Designing a minibinder against a Ruminococcus CopG domain protein

The binder covers a largely helical surface of the target, where hydrophobic side chains lie among charged ones. The target is a ribbon-helix-helix CopG domain-containing protein from Ruminococcus.

Target sequence: MCKIKTILTHVRIPEDIIDDIKREAEKKGTDISKEVVYMLRHYKHPLTPFVVIKIQNIVNRACTIAMRYAPDIVRELQRDMNELWKYLK

Starting binder, 91 residues: SSEAKEIIRKLENLIKNTFGLSSKELEELINIAKEYIEKNSGMSVEEISEEKSKAVEKAIEEVIKIPFSSTFKMILRILIRILVLIDLMVN

Modelled complex:
Amino acid sequence: MCKIKTILTHVRIPEDIIDDIKREAEKKGTDISKEVVYMLRHYKHPLTPFVVIKIQNIVNRACTIAMRYAPDIVRELQRDMNELWKYLK
Amino acid sequence: SSEAKEIIRKLENLIKNTFGLSSKELEELINIAKEYIEKNSGMSVEEISEEKSKAVEKAIEEVIKIPFSSTFKMILRILIRILVLIDLMVN
């Protein structure tokens, strides 16, 4: 279960924008609040090759340290990175 | 060790800056993962490695229940594995 706290607040948003958010939430089977949070978390920082390269470098260093202690987790990290590269835009 | 702390710091900063997470939000996600690992560990040395891997996967499943995008969930999975893995090895 997620332990992240939320705060109820009120903002004024143009009606056409709310209508668009509502339609997208209905398509995804979610609600407006969750769709707004999703949009706010992702609109500023799209996944780029530059970000993925930085993540890959960090993963490589972590795998070097961890290979002797948890090789199964290292293999899963390698699989995770392969998936991330496939999603790269 | 100091290299492990640097790896963790770099990944935390990258994720916070890329996805707009607060330090408290990130810490809470990591603590969820740590709770599951502590709950499910306590085996022999060889069994500890495999059991810790299973505990990390279970903790990741709890974190990915949060309604994030697929790409963010993939990056969170990577973050959790690295942070928990390094923390477990360092104690």

All structures and outcomes here are computed predictions, untested by experiment. Mutations are always in the binder, and each variant is compared with the template, the best design so far, which changes only when a variant beats it.

1. I82R and I86F alter helix 4. Binder Ile82 rests against target Val59, Ala62 and Leu77, while binder Ile86 has no steady partner. Would adopting this variant improve predicted binding? Result: No, a setback. No reliable binding arrangement emerges, probably because arginine brings a charge into a hydrophobic patch.

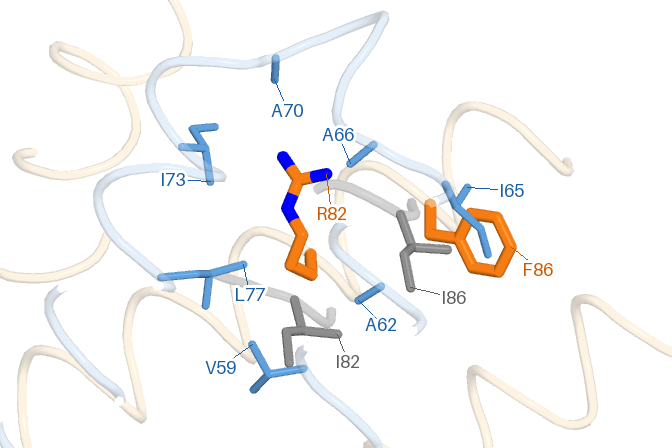
I82R and I86F near target Val59, Ala62 and Leu77, with old side chains gray, new ones orange and target residues blue. These views use one predicted model apiece and draw its polar contacts as dashes; the text follows the consensus of the predictions, so the two can differ.

2. R77M and I82L replace binder Arg77, which grazes target Asp80 and Glu83, and the same Ile82. Is this variant predicted to out-bind the template? Result: No, it falls short. Its placement is uncertain. Leucine is also hydrophobic, so shape may matter at 82, unless losing the arginine is responsible.

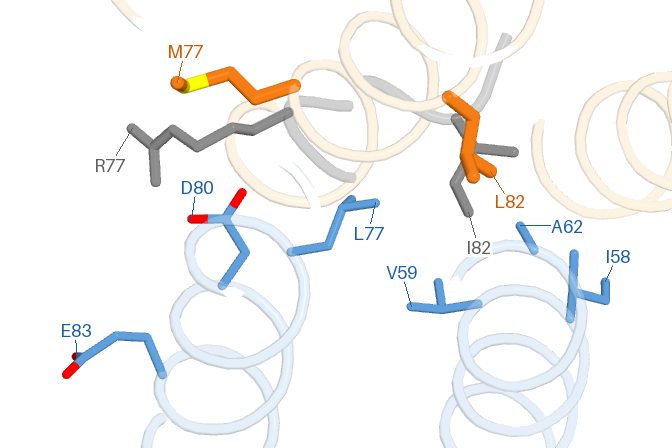
I82L and R77M beside target Val59, Ala62, Asp80 and Glu83.

3. L29F and R81I change binder Leu29, without a steady contact, and Arg81, which lies along target Glu76 and Leu77 and forms a salt bridge with Asp80. For predicted binding, is this an upgrade or a downgrade? Result: A downgrade. No convincing complex forms, plausibly because isoleucine cannot pair with the acidic patch.

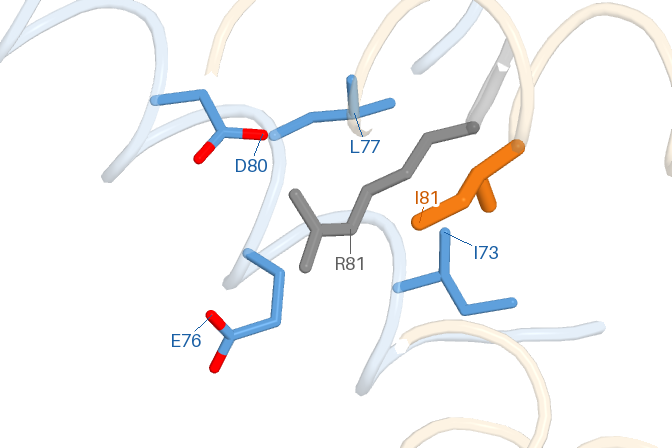
R81I beside target Glu76, Leu77 and Asp80.

4. L11V, I78M and L85I exchange hydrophobic residues. Binder Leu11 meets target Ile58, Ile78 meets target Leu77 and Asp80, and Leu85 meets target Ala66 and Ile73. Would you expect these mutations to destabilise the complex? Result: Yes, it is likely destabilised. The binder finds no dependable position, suggesting that hydrophobicity alone does not ensure a fit.

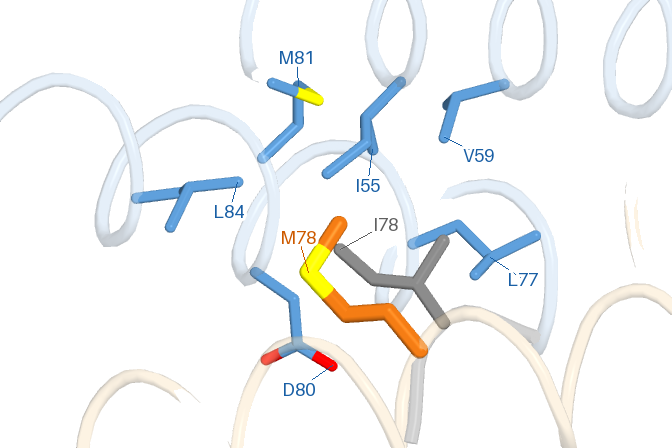
I78M among target Val59, Leu77, Asp80 and Leu84.

5. T18E, I66K and M74V come together. Binder Thr18 touches target Val51, Ile66 has no steady partner, and Met74 touches target Glu83, Leu84 and Tyr87. What is the predicted verdict? Result: Neutral, so the template stays. Binder Glu18 keeps the old contact and adds a salt bridge to target Lys54, while Val74 trades target Tyr87 for Asp80. Gains and losses may cancel.

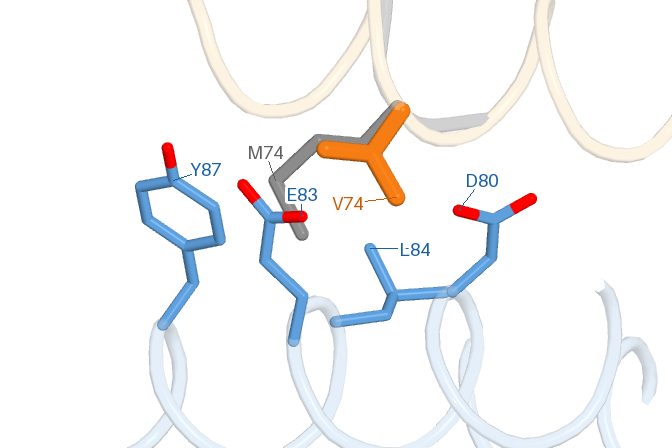
M74V beside target Asp80, Glu83, Leu84 and Tyr87.

6. L11I, F19L and L21A affect binder Leu11, against target Ile58; Phe19, brushing target His42; and Leu21, without a steady contact. Can this variant out-bind the template in the prediction? Result: No, it falls short. It cannot be placed reliably. Perhaps isoleucine fits poorly at 11, or the smaller residues loosen the binder's fold.

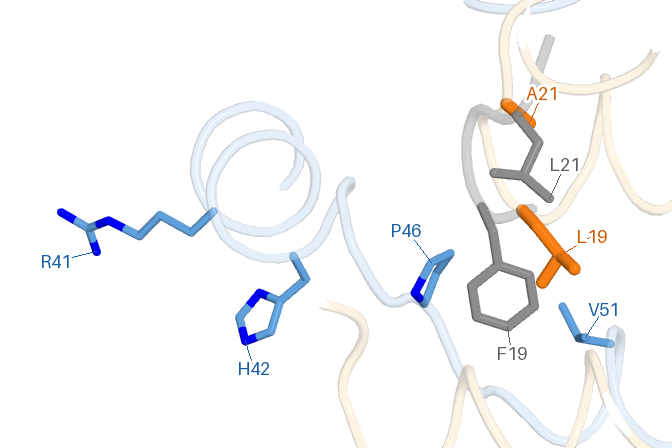
F19L and L21A near target Arg41, His42 and Val51.

7. F19M, L29Q and M74F replace the binder's lightly engaged Phe19, unengaged Leu29, and Met74, which meets target Glu83, Leu84 and Tyr87. Would switching to this variant improve modelled binding? Result: No, a setback. The binding arrangement is unresolved. A rigid ring may crowd position 74, though the other mutations could contribute.

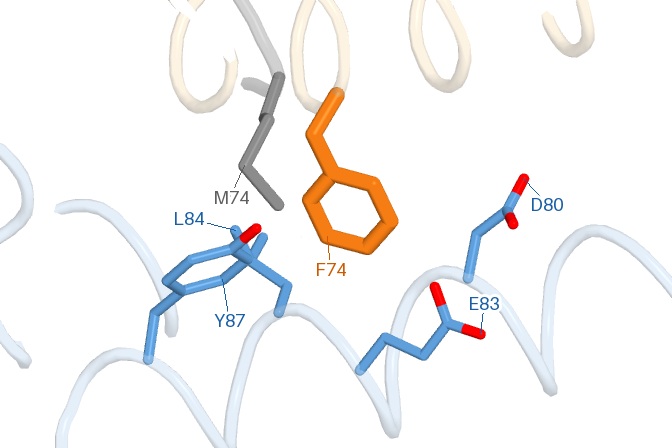
M74F beside target Glu83, Leu84 and Tyr87.

8. L21F and R81L change binder Leu21, in a loop without a steady partner, and Arg81, paired with target Asp80. Is this a predicted upgrade or downgrade? Result: A downgrade. No dependable complex appears and, as with R81I, the missing positive charge is a likely cause.

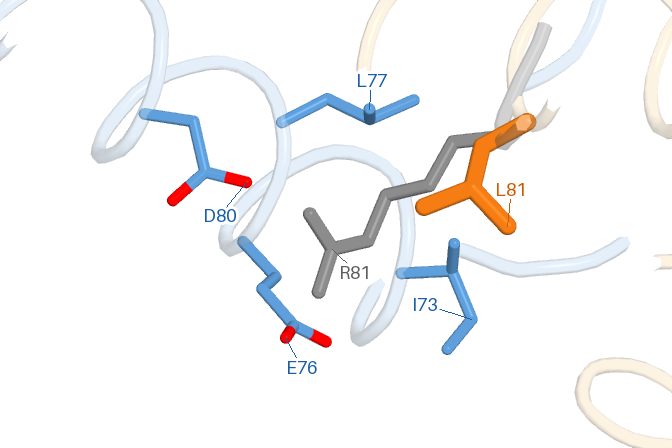
R81L beside target Glu76, Leu77 and Asp80.

9. L14I and S70K alter binder Leu14, against target Lys54 and Ile55, and Ser70, just reaching target Tyr87. Would you expect them to destabilise the complex? Result: No, it is likely stabilised, and both enter the template. Binder Ile14 additionally reaches target Ile58, Lys70 lies against target Tyr87, and Glu6 gains a salt bridge to target Arg61. Fuller packing from either mutation may explain the gain.

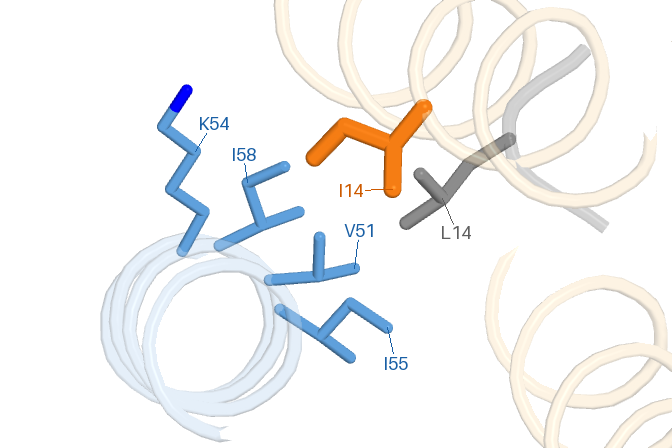
L14I beside target Lys54, Ile55 and Ile58.

10. F19A and I78F replace binder Phe19, now grazing target Lys44, and Ile78, against target Leu77 and Asp80. What is the computed verdict? Result: Strongly detrimental. The binder has no clear placement. Phenylalanine may be too bulky at 78, and losing the ring at 19 may also hurt.

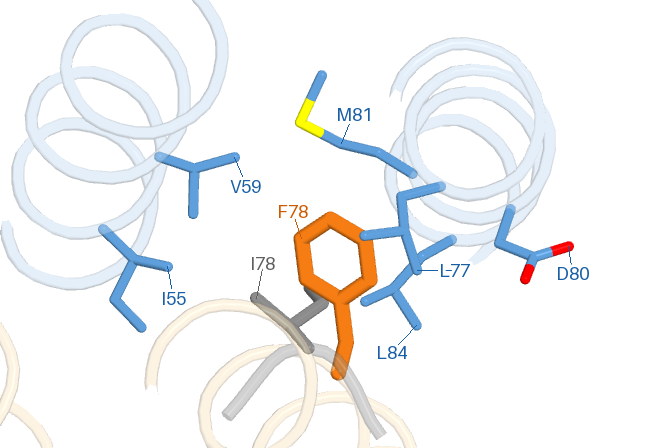
I78F among target Val59, Leu77, Asp80 and Met81.

11. L11F, P67I and I78V change binder Leu11, against target Ile58; Pro67, without a steady contact; and Ile78, against target Leu77 and Asp80. Would adopting them improve predicted binding? Result: No, a large setback. No trustworthy complex emerges. Enlarging one contact residue while shrinking another may spoil the fit.

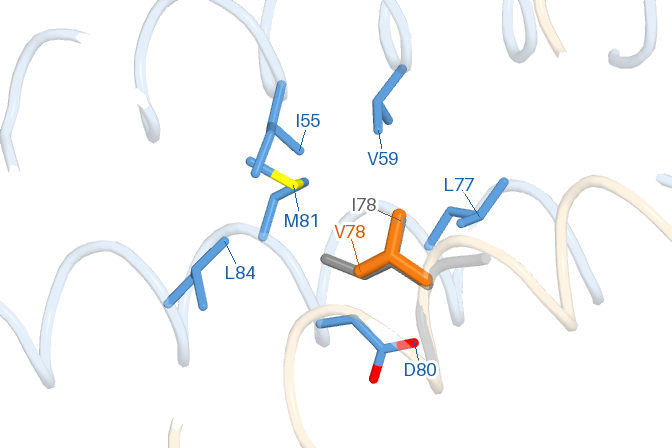
I78V among target Val59, Leu77 and Asp80.

12. L11N and R77K replace binder Leu11, beside target Ile58, and Arg77, now touching target Asp80 and salt-bridged to Glu83. Is this variant expected to out-bind the template? Result: No, it falls far short. Its position is uncertain. Lysine preserves the charge, so polar asparagine at a hydrophobic contact seems the likelier cause.

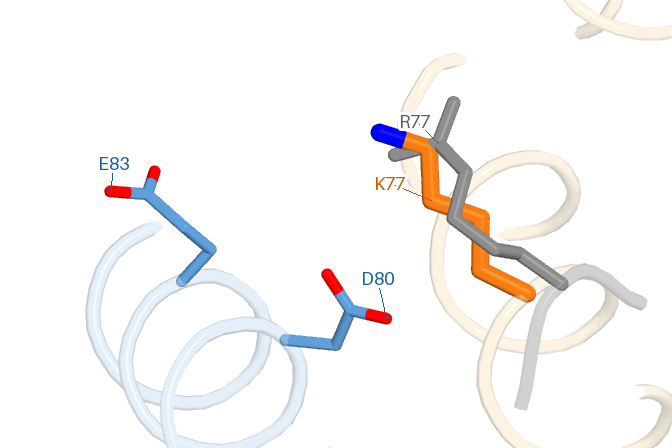
R77K beside target Asp80 and Glu83.

13. K10E and K65D reverse charges. Binder Lys10 touches target Ile58 near the similarly charged Arg61, while binder Lys65 has no steady partner. For modelled binding, is this an upgrade or a downgrade? Result: A large upgrade, and both are carried forward. Binder Glu10 keeps its packing and forms a salt bridge with target Arg61, and Asp65 makes a backbone hydrogen bond to target Arg41. Turning repulsion into attraction probably helps, though neither mutation is tested alone.

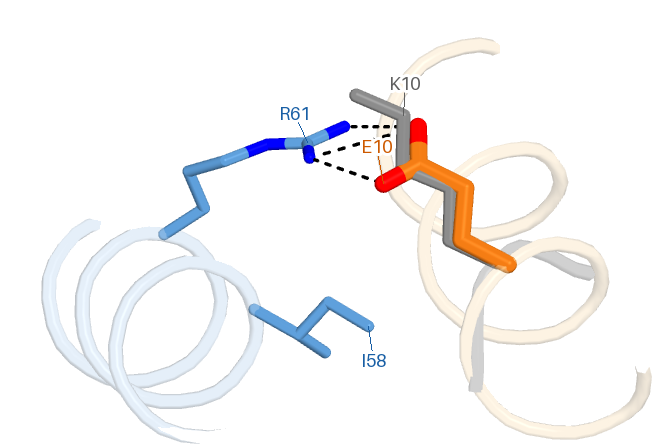
K10E beside target Ile58 and Arg61.

14. F19I, E28D and K70R alter binder Phe19, brushing target Arg41; Glu28, brushing target Cys2 and Ile4; and Lys70, against target Tyr87. Would you expect a destabilised complex? Result: Yes, it is likely much destabilised. Binder Ile19 remains peripheral, Asp28 disengages and Arg70 keeps its partner. Binder Thr18, Gly20 and Lys24 lose target Leu47, Arg41 and Ile4 respectively, suggesting that this stretch shifts.

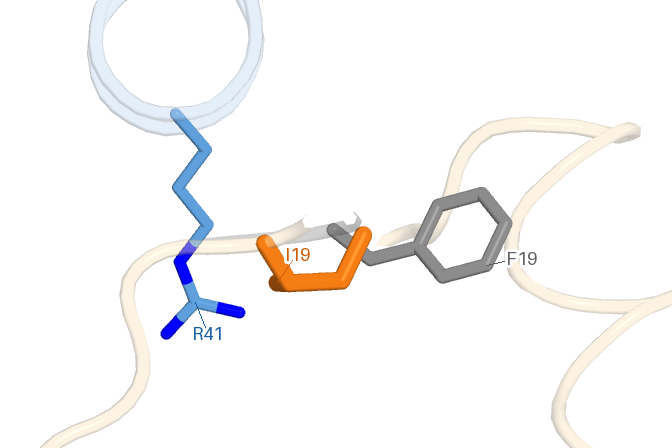
F19I near target Arg41.

15. F19S, T71M and R81S replace binder Phe19, grazing target Arg41; Thr71, against target Leu47 and Tyr87; and Arg81, now paired with target Glu76 and Asp80. What is the predicted verdict? Result: Strongly detrimental. Binder Ser19 has no steady contact, Met71 retains the old partners, and Ser81 reaches only target Leu77. The lost salt bridges probably contribute.

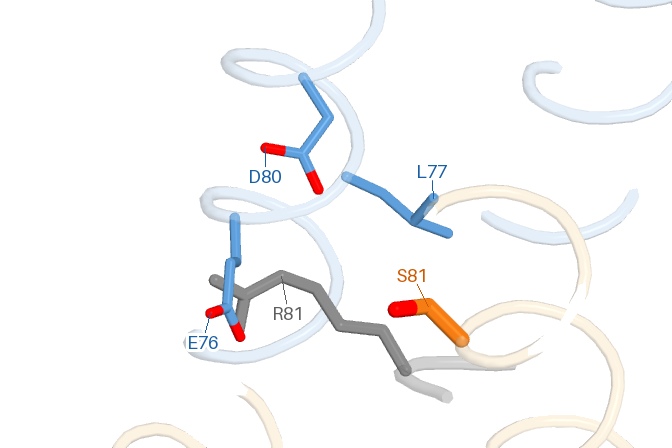
R81S beside target Glu76, Leu77 and Asp80.

16. K24R and E28S change helix 2, where binder Lys24 rests on target Ile4 and Glu28 skims target Cys2 and Ile4. Would this swap improve predicted binding? Result: No, a setback. Binder Arg24 hardly reaches target Ile4, Ser28 disengages, and Glu3 loses a salt bridge to target Arg61. These losses may outweigh new packing along helix 1.

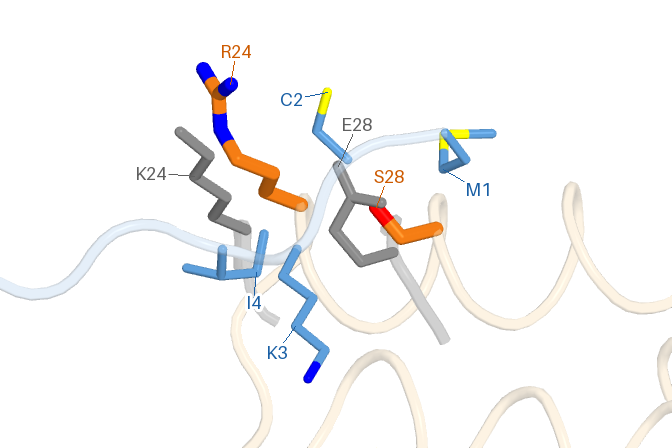
E28S and K24R near target Cys2 and Ile4.

17. A4F, F19N and I75R affect binder Ala4 and Phe19, which graze target Ile65 and Arg41 respectively, and binder Ile75, set against target Ile55 and Leu84. Is this variant predicted to out-bind the template? Result: No, it falls far short. No reliable arrangement is found, plausibly because arginine would bury a charge between hydrophobic residues.

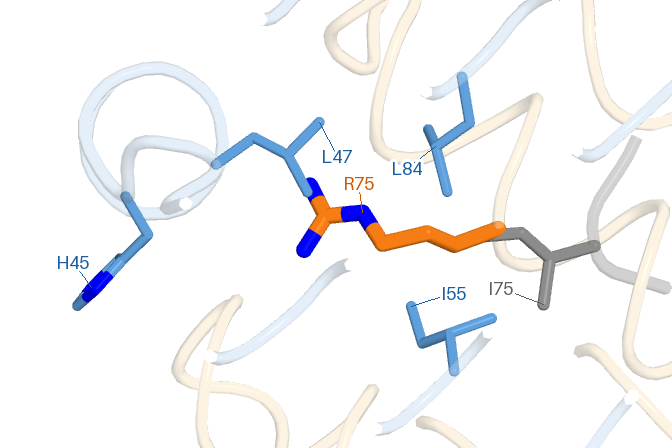
I75R among target Leu47, Ile55 and Leu84.

18. I7L, E62D and M74V replace binder Ile7, against target Arg61; Glu62, without a steady partner; and Met74, against target Glu83, Leu84 and Tyr87. Is this a computed upgrade or downgrade? Result: An upgrade, and all three join the template. Binder Leu7 adds target Ile58 and Ala62, Asp62 brushes target Lys3, and Val74 adds target Asp80. M74V also appears in a neutral variant, so Leu7's wider packing is a plausible but unproven explanation.

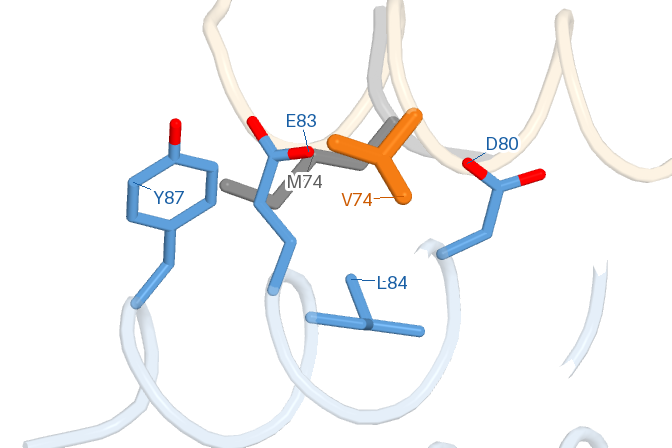
M74V among target Asp80, Glu83, Leu84 and Tyr87.

19. E3I, E28N and E46M remove acids. Binder Glu3 touches target Ile65, Glu28 grazes target Met1 and Ile4, and Glu46 sits near the target's like-charged Asp72. Would you expect them to destabilise the complex? Result: Yes, it is likely destabilised. Binder Asn28 hydrogen-bonds to the backbone of target Cys2, and Met46 meets target Asp72. However, binder Ile3 scarcely reaches target Ile65 and Thr71 loses target Leu84 and Tyr87, which may cost more.

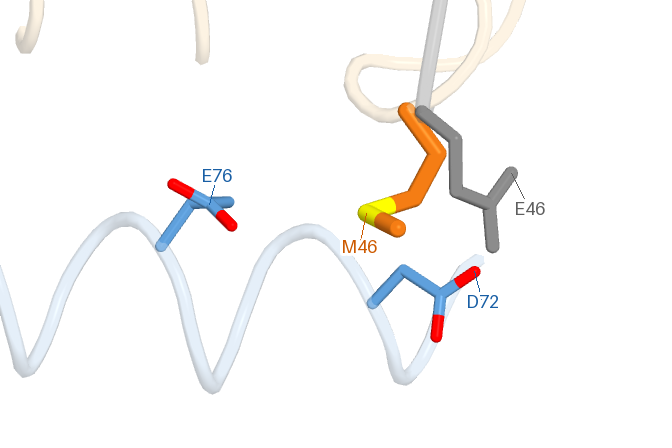
E46M near target Asp72 and Glu76.

The best design is variant 18, carrying I7L, K10E, L14I, E62D, K65D, S70K and M74V. It is predicted to bind far better than the start, through a confidently modelled interface.

Final binder: SSEAKELIRELENIIKNTFGLSSKELEELINIAKEYIEKNSGMSVEEISEEKSKAVEKAIEDVIDIPFSKTFKVILRILIRILVLIDLMVN

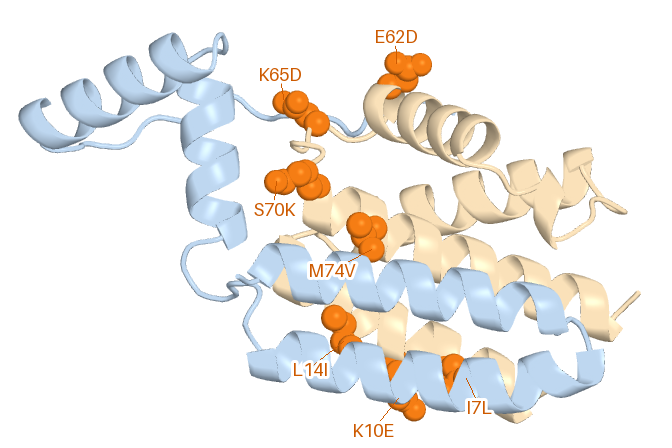
The final complex, with the target pale blue, the binder pale orange and side chains that differ from the start as orange spheres.

The predictions favor a hydrophobic centre built from binder helices 1 and 4. Binder Leu7, Leu11 and Ile14 cover the area around target Ile55, Ile58 and Ala62, while binder Val74, Ile75, Ile78, Ile82 and Leu85 extend the cover to target Val59, Ile73, Leu77 and Leu84. Around this centre they favor complementary charges: binder Glu10 facing target Arg61, and binder Arg77 and Arg81 facing target Glu76, Asp80 and Glu83. At the edges, the favored design sets binder Lys70 against target Tyr87, Lys24 against target Ile4, and Asp65 by target Arg41.

The predictions argue against charged or polar residues at binder positions 11, 75 and 82, aromatic rings at 11, 74 and 78, and removing Arg81. Even variants with conservative changes at 11, 78 or 82 fare worse, as does every variant replacing Phe19, whose slight contacts do not explain the pattern. Because the mutations always come in groups, each single-position preference remains an inference.